The starting design was a 119-residue nanobody directed at a DUF2249 domain-containing protein from an Opitutaceae bacterium. Residues are numbered sequentially along each chain, without an antibody numbering scheme.

Target sequence: MPDTTTLPEELFDARQLPCEIKRPAVIARCCQLPLGRSFIFLNGHDPVPLRRHLDQTFPGCFRWEPLACEEADSIRLRVTKTAEPVGGFGEAASFSCS

Starting nanobody: QVQLVESGGGLVQAGGTLKLSCAASGSTSGILLMAWYRQAPGKQRELVASILPVGLTEYADSVKGRFTISKDNAENTLYLRMNSLKPEDTAVYYCKAYVLRRGRVYSYWGQGTQVTVSS

In silico complex, binder last:
């Protein structure tokens, strides 16, 4: 299970990203992960639509775990790649702010 | 630091085609994604298209089916092929790169290239 997570997890601070680019930026970061590795997603809110989109686009490939966050206006989520994405990419999507 | 230089803009008749280029140089490692934005006179800069290193693309609804974003990773050059151009596509087109560095996301803009579509 987490034996591939012994390396330091890198932070991805998404709070300054414009909302229209946030989805593709997070997808890019997730796809760059080696299998079994994680990063820490720092955001101003729980990105429920983004998490749902990733689960629909990459079924079974990523796990999202809430973490404690000392910053009152922020959340932290651990994102782990649990399987390599397969199939076709390129589905066009409208961006939405959350 | 990443430097972005756009080219390929110009004047074209409605229905025409242009291909924009954006050459990236400098510290290009860590680029998460690249995108094209545009800004029409009196309007806010808007996202037109983005491309991920894995080849996933996204487009604004107004340009779907007409514009194609692509990237030559060997040349670090981003492209935007614009077909079936309309007068409402008239804008300054900007290349943007988003770079993850030590947990923070930085962004870099090019200087822009003018596209003018005459009716």
């Amino acid at each position: 299970m987490p034996d591939t997570t012994t390396l330091p997890e890198e932070l991805f601070d998404a709070r300054q990203l414009p909302c229209e680019i946030k989805r593709p930026a997070v997808i890019a970061r997730c796809c760059q992960l080696p299998l079994g590795r994680s990063f820490i997603f720092l955001n101003g809110h729980d990105p429920v639509p983004l998490r749902r989109h990733l689960d629909q686009t990459f079924p079974g490939c990523f796990r999202w775990e809430p973490l404690a966050c000392e910053e009152a206006d922020s959340i932290r989520l651990r994102v782990t790649k649990t399987a390599e994405p397969v199939g076709g990419f390129g589905e066009a999507a409208s961006f939405s702010c959350s | 630091q990443v430097q972005l230089v756009e080219s390929g803009g110009g004047l074209v008749q409605a229905g025409g085609t242009l291909k924009l280029s954006c050459a990236a140089s400098g510290s290009t490692s860590g680029i998460l994604l690249m995108a094209w934005y545009r800004q029409a006179p009196g309007k806010q800069r808007e996202l037109v298209a983005s491309i991920l290193p894995v080849g996933l693309t996204e487009y604004a609804d107004s340009v779907k089916g007409r514009f194609t974003i692509s990237k030559d990773n060997a040349e670090n050059t981003l492209y935007l092929r614009m077909n079936s151009l309309k007068p409402e596509d008239t804008a300054v087109y900007y290349c943007k790169a988003y770079v993850l560095r030590r947990g923070r996301v930085y962004s870099y803009w090019g200087q822009g290239t003018q596209v003018t579509v005459s009716s």

The nanobody lay across the target helix around Pro24 and Ala28. Its CDR1 and CDR2 leucines covered the helix, while CDR3 reached the target's Phe12, Asp13 and Leu17. Framework residues and part of CDR2 met the target's C-terminal loop, from Phe89 to Phe95. All structures and binding effects described here were computed, and however plausible, none was measured.

The first trial put isoleucine in place of Leu32 in CDR1, and predicted binding was reduced. The leucine had rested against the target's Phe12, Ala28 and Arg29, whereas the variant had no reliable placement. Isoleucine is equally hydrophobic but branches next to the backbone, so shape probably mattered here. The starting sequence remained the working design.

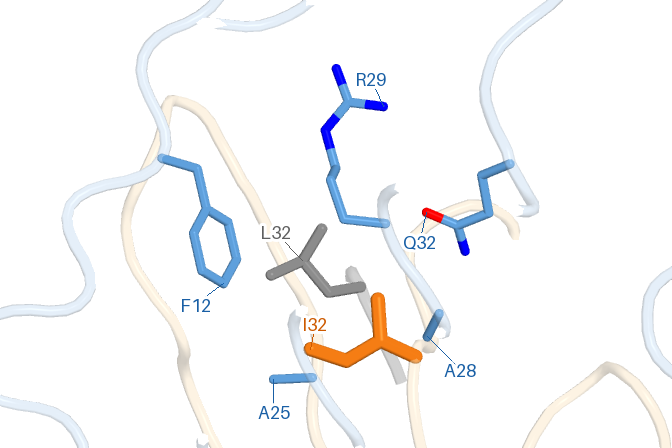
Isoleucine in place of Leu32 near the target's Phe12, Ala28 and Arg29, with the old side chain gray, the new one orange and target residues blue. The close-ups each come from a single predicted structure, whose polar contacts are dashed; the discussion ignores those that don't recur across predictions.

The second trial introduced isoleucine in place of Ser50 and proline in place of Leu52, both in CDR2, and the modelled interface improved greatly. The small, polar serine had only grazed the target's Ile21, Pro24 and Phe95, and isoleucine sat firmly against all three. Proline gave up most of the leucine's contact with the helix. Nearby, binder Thr57 gained a backbone hydrogen bond to target Ala93, while binder Leu56 and Glu58 reached target Gly90 and Pro24, respectively. Filling a hydrophobic gap and stiffening the loop could each have contributed. Both substitutions entered the working design.

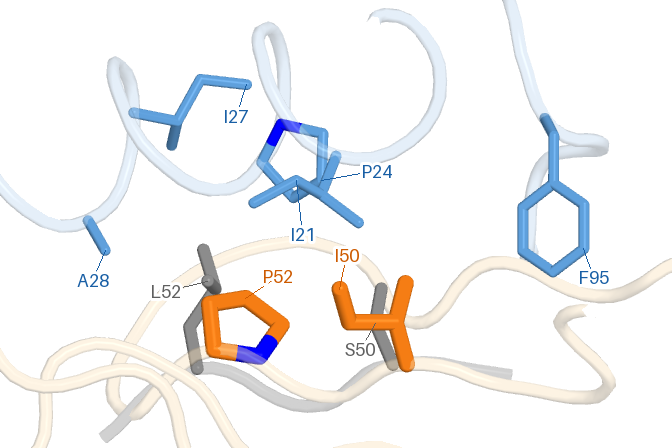
Isoleucine in place of Ser50 and proline in place of Leu52, with the target's Ile21, Pro24, Ala28 and Phe95.

With phenylalanine in place of Tyr98 in CDR3, the third trial left predicted binding essentially unchanged. Either ring lay against target Ile21, suggesting that the hydroxyl was dispensable. Binder Leu33 lost its contact with that isoleucine, and binder Tyr59 its backbone hydrogen bond to target Phe95, at no evident cost. The working design kept tyrosine.

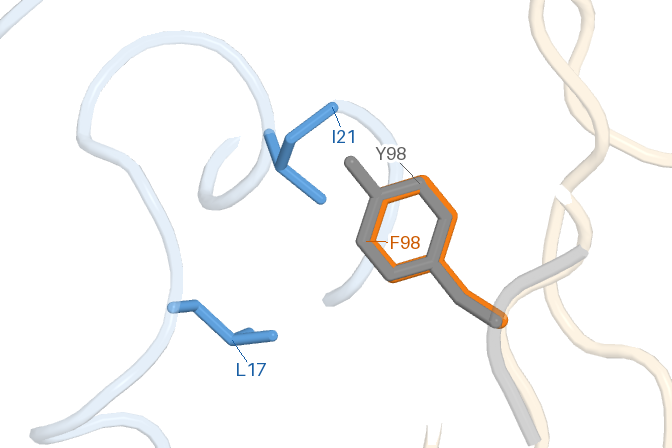
Phenylalanine in place of Tyr98, beside the target's Leu17 and Ile21.

The fourth trial, asparagine in place of Leu33 in CDR1 and alanine in place of Pro53 in CDR2, was predicted to impair binding severely. No dependable pose emerged. The leucine had covered the target's Ile21, Pro24 and Ala25, a nonpolar surface poorly suited to an amide. The proline had only brushed target Ala28 and Gln32 but may have held the loop in shape. Neither substitution was kept.

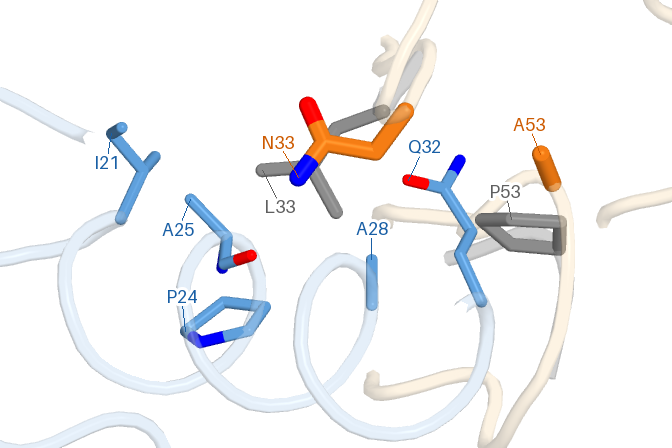
Asparagine in place of Leu33 and alanine in place of Pro53, with the target's Ile21, Pro24, Ala25 and Ala28.

In the fifth trial, valine in place of Leu56 in CDR2 came with arginine in place of Tyr98, and the modelled interaction got much weaker. The complex could not be placed with confidence. Valine may have been too short to reach target Phe89 and Gly90 as leucine had, and arginine brought a charge to where a ring had covered target Ile21. Either could have been responsible, and both were dropped.

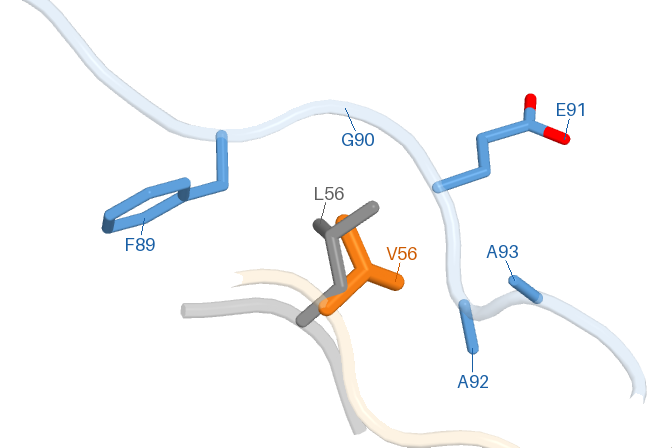
Valine in place of Leu56, with the variant laid onto the earlier design's pose near the target's Phe89, Gly90 and Ala93.

The sixth trial combined methionine in place of Leu32 with tryptophan in place of Leu100 in CDR3, and the modelled interface deteriorated sharply. Methionine retained target Phe12 and Ala25 but lost Ala28 and Arg29, again suggesting that leucine's shape suited this site. Tryptophan, for all its bulk, contacted only the same Phe12 as before. Binder Lys64 newly reached target Ala92, but the pair was set aside.

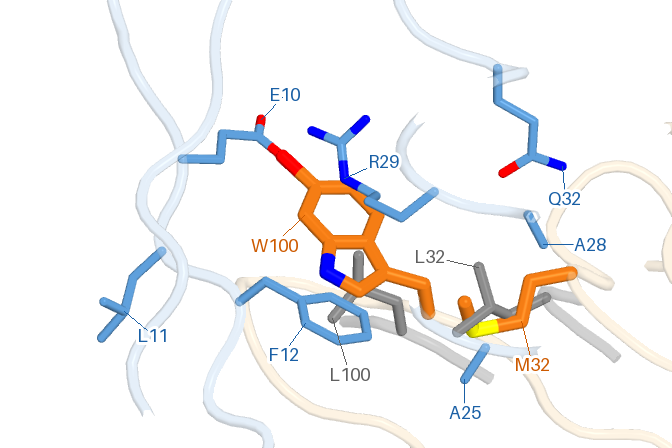
Methionine in place of Leu32 and tryptophan in place of Leu100, around the target's Phe12, Ala25, Ala28 and Arg29.

Arginine in place of Pro52 and proline in place of Gly55, the seventh trial, were predicted to be very harmful. Arginine made fuller contact with target Pro24 and Ala28, while the new proline, like the glycine, only skimmed the target near Phe89. However, binder Leu33 and Ile50 both lost target Ile21, and binder Glu58 lost Pro24. Moving a rigid proline within CDR2 may have disturbed how its neighbours sat. The working design stayed as it was.

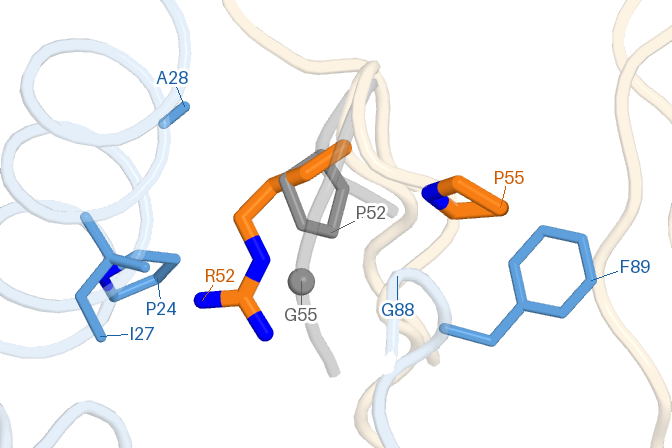
Arginine in place of Pro52 and proline in place of Gly55, with the target's Pro24, Ala28 and Phe89.

The eighth trial used tyrosine in place of Ile31 in CDR1 and asparagine in place of Gly103 in CDR3, and predicted binding was greatly reduced. The isoleucine had been marginally in contact with target Gln32, and tyrosine found no consistent partner. Asparagine leaned on target Leu11, but the glycine's backbone hydrogen bond to Asp13 was gone. Binder Leu32 also came away from target Ala25, Ala28 and Arg29. These losses plausibly outweighed the new contact, and neither substitution was retained.

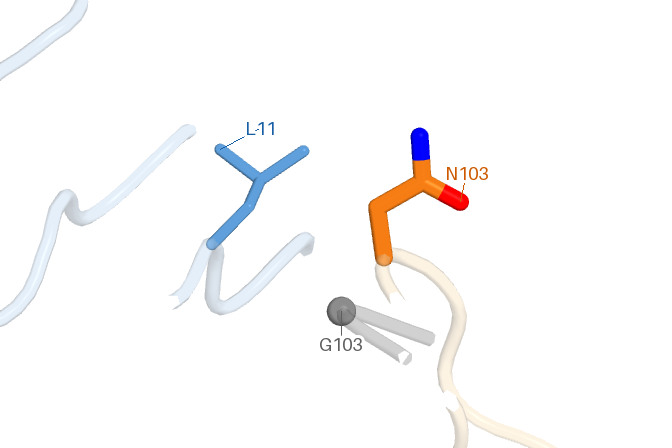
Asparagine in place of Gly103, beside the target's Leu11.

The ninth trial placed histidine in place of Tyr98, and the modelled interaction got far weaker. Histidine still touched target Ile21, but binder Glu58 lost target Pro24, Tyr59 lost its hydrogen bond to target Phe95, and Leu56 moved from target Gly90 to Ala93. Since phenylalanine had been tolerated, the smaller, more polar ring was probably a poor cover for the hydrophobic isoleucine. Tyrosine stayed.

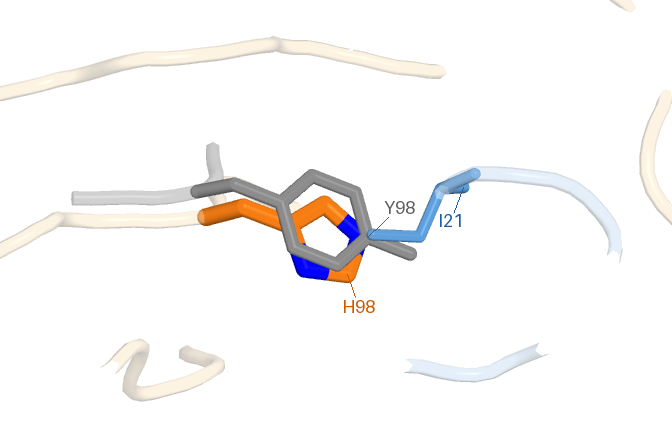
Histidine in place of Tyr98, against the target's Ile21.

In the tenth trial, serine in place of Ile50 together with histidine in place of Tyr98 was predicted to impair binding greatly. There was no credible pose. Both substitutions put polar groups near target Ile21, and serine withdrew the bulk that had also met Pro24 and Phe95. Histidine alone had already been very costly, so the serine's share could not be judged. Both were discarded.

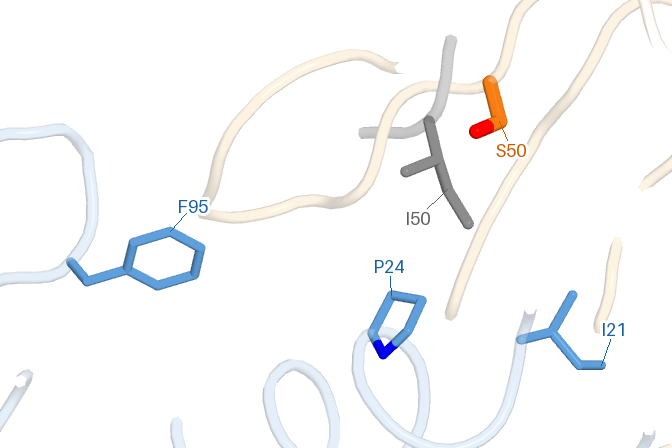
Serine in place of Ile50, with the target's Ile21, Pro24 and Phe95.

The eleventh trial paired asparagine in place of Leu56 with leucine in place of Gly103, and the modelled interface deteriorated badly. With no settled pose, the explanation was tentative. Asparagine may have been too short to replace leucine against target Phe89 and Gly90, and a side chain at position 103 may have obstructed the backbone's approach to target Asp13. Neither was carried forward.

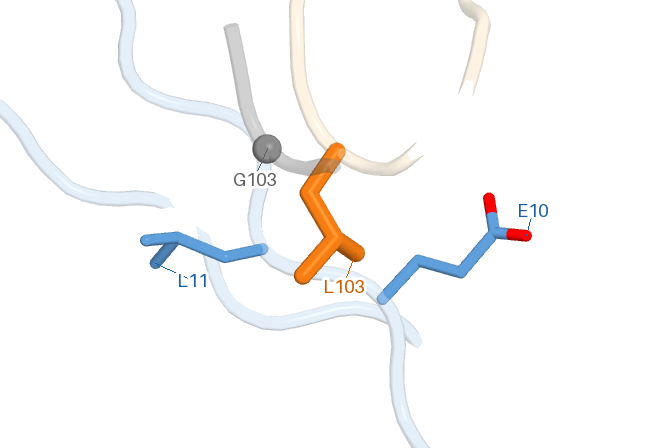
Leucine in place of Gly103, near the target's Glu10 and Leu11.

Tyrosine in place of Gly55 and phenylalanine in place of Tyr59, both in CDR2, made up the twelfth trial and were predicted to be harmless overall. The new tyrosine lay against the target's Phe58 and Gly87 through Phe89. Phenylalanine preserved the contact with target Ala92 and the backbone bond to Ala93, but not the bond to Phe95. Binder Leu33 also lost target Ile21, and Val54 lost target Phe89. Gains and losses may have cancelled, and the working design was unchanged.

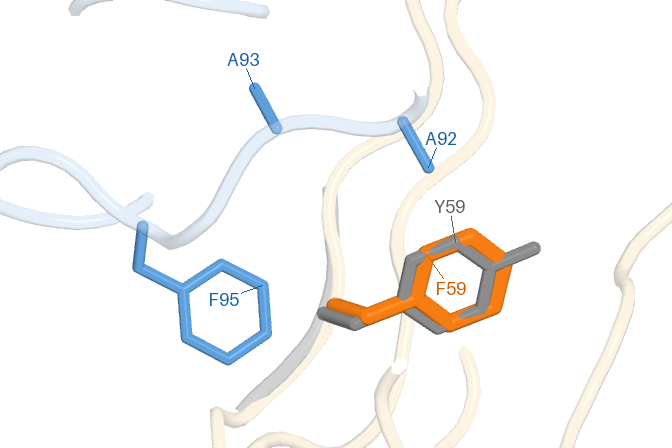
Phenylalanine in place of Tyr59, with the target's Ala92, Ala93 and Phe95.

The thirteenth trial, phenylalanine in place of Leu100, was predicted to be harmful. The ring kept target Phe12 and added Glu10 and Arg29, while binder Tyr59 lost its bond to target Phe95. That bond had been lost harmlessly before, so the contacts did not readily explain the result. Leucine was retained.

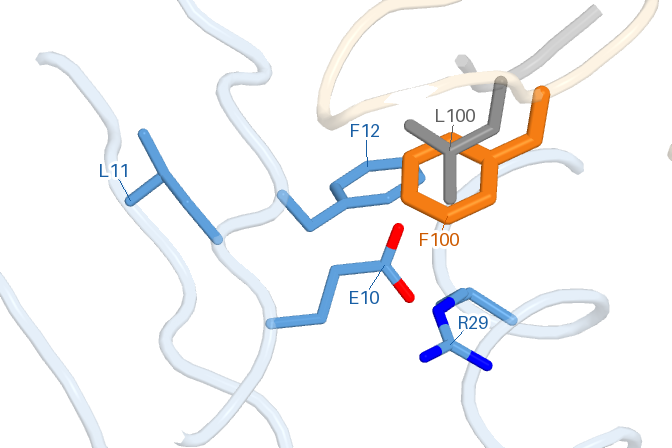
Phenylalanine in place of Leu100, among the target's Glu10, Phe12 and Arg29.

The fourteenth trial had methionine in place of Gly103, and predicted binding was sharply reduced. Like asparagine before it, methionine touched target Leu11 and forfeited the backbone bond to Asp13. Binder Lys64 gained target Ala92, while Leu33 lost target Ile21 and Tyr59 its bond to target Phe95. Made alone, this substitution supported the inference that the CDR3 turn needed glycine's small size or backbone freedom. Glycine stayed.

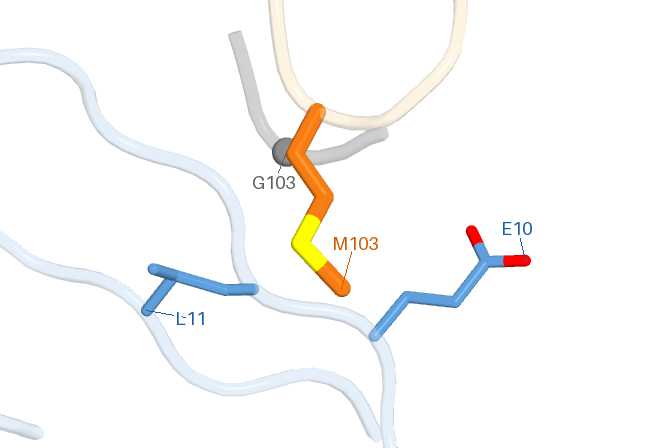
Methionine in place of Gly103, near the target's Glu10 and Leu11.

The fifteenth trial put lysine in place of Val54 in CDR2, and predicted binding was improved. Lysine kept the valine's contact with target Cys31 but not with Phe89, and binder Leu33 lost target Ile21. The contacts therefore did not account for the gain, although a long, charged side chain may have suited a partly exposed position. Lys54 joined the working design.

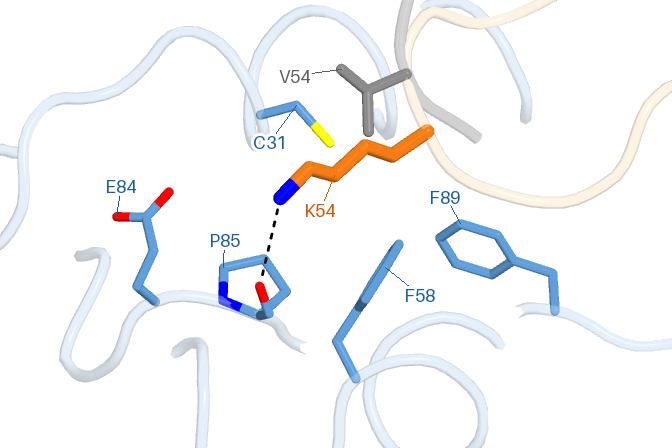
Lysine in place of Val54, with the target's Cys31, Phe58, Glu84 and Phe89.

In the sixteenth trial, proline in place of Leu33 and valine in place of Tyr59 made the modelled interaction much weaker. The variant had no trustworthy pose. Leucine had covered target Pro24 and Ala25, and tyrosine had lain on target Ala92 with a backbone bond to Ala93. Proline could have distorted CDR1, and valine offered less surface than the ring. Both were left behind.

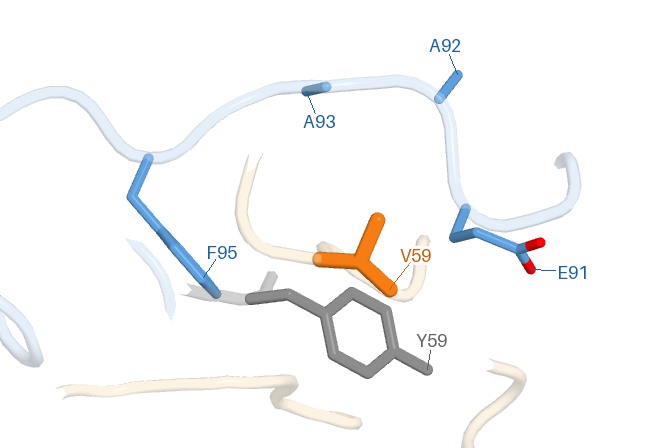
Valine in place of Tyr59, near the target's Ala92, Ala93 and Phe95.

The seventeenth trial combined tyrosine in place of Gly55 with glycine in place of Tyr59, and the modelled interface deteriorated. The nanobody shifted, and Tyr55 met target Cys31, which binder Lys54 no longer touched. Gly59 made no lasting contact, and binder Leu47 and Ile50 both lost target Phe95. Tyr55 had been tolerated alongside Phe59, which pointed to the missing ring at 59, although Lys54 had arrived in the meantime. The pair was not adopted.

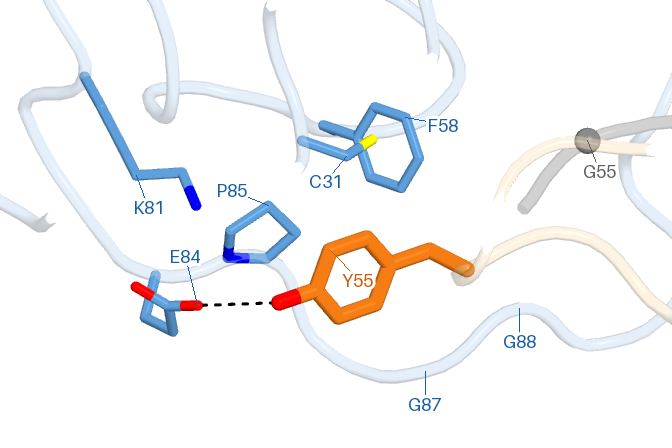
Tyrosine in place of Gly55, with the old binder laid onto the new pose near the target's Cys31, Phe58 and Gly87.

The eighteenth trial, glutamine in place of Leu56 and phenylalanine in place of Tyr98, was predicted to improve binding. Glutamine kept the contacts with target Gly90 and Ala93, and phenylalanine kept Ile21. CDR2 also engaged the target's C-terminal loop more closely: Ile51 met Phe89, Lys54 hydrogen bonded to the backbone of Gly87, and Gly55 formed a backbone bond with Gly88. Glutamine's length and polarity may have suited this exposed stretch of backbone. Phe98 had been neutral in an earlier design, which hinted that glutamine contributed, but glutamine was never tried alone. Both were kept.

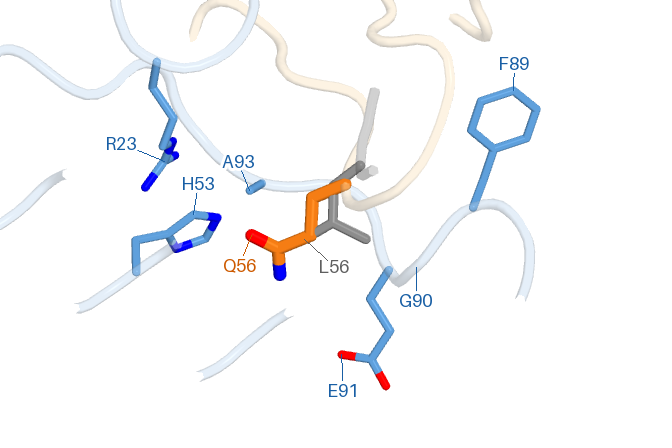
Glutamine in place of Leu56, with the target's Phe89, Gly90 and Ala93.

This working design, carrying Ile50, Pro52, Lys54, Gln56 and Phe98, was the best overall. Its modelled interface was confident, and its predicted binding was greatly improved over the start.

Final nanobody: QVQLVESGGGLVQAGGTLKLSCAASGSTSGILLMAWYRQAPGKQRELVAIIPPKGQTEYADSVKGRFTISKDNAENTLYLRMNSLKPEDTAVYYCKAFVLRRGRVYSYWGQGTQVTVSS

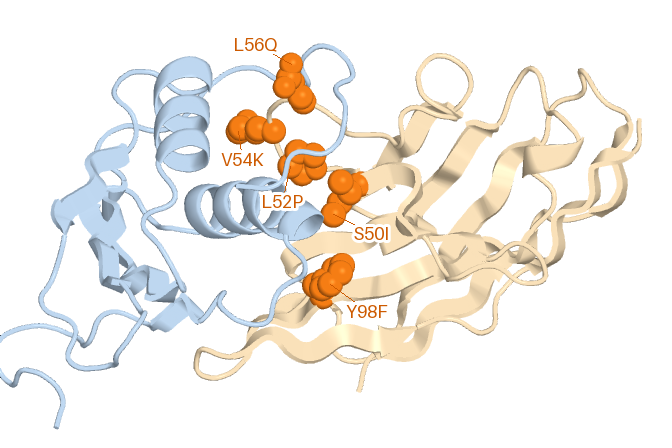
The whole final complex, with the target pale blue, the binder pale orange and side chains that differ from the start as orange spheres.

For this target, the predictions favored a closely fitted hydrophobic surface over the helix and neighbouring Phe12. That meant leucines at binder positions 32, 33 and 100, isoleucine at 50 together with proline at 52, and phenylalanine or tyrosine at 98 against target Ile21. They also favored backbone hydrogen bonds on either side, from binder Gly103 to target Asp13 and from binder Gly55, Thr57 and Tyr59 to the C-terminal loop. An aromatic ring at 59 and long, polar side chains at 54 and 56 accompanied that pairing. In the final model, a salt bridge from binder Glu58 to target Arg23 and hydrogen bonds from binder Asp61 and Lys64 to target Ser94 added polar support.

The predictions disfavored isoleucine at binder position 32, histidine at 98, a bulky ring at 100 and the replacement of Gly103. Less certainly, since these came only in pairs, they disfavored replacing Leu33, shortening the side chain at 56 and removing the ring at 59.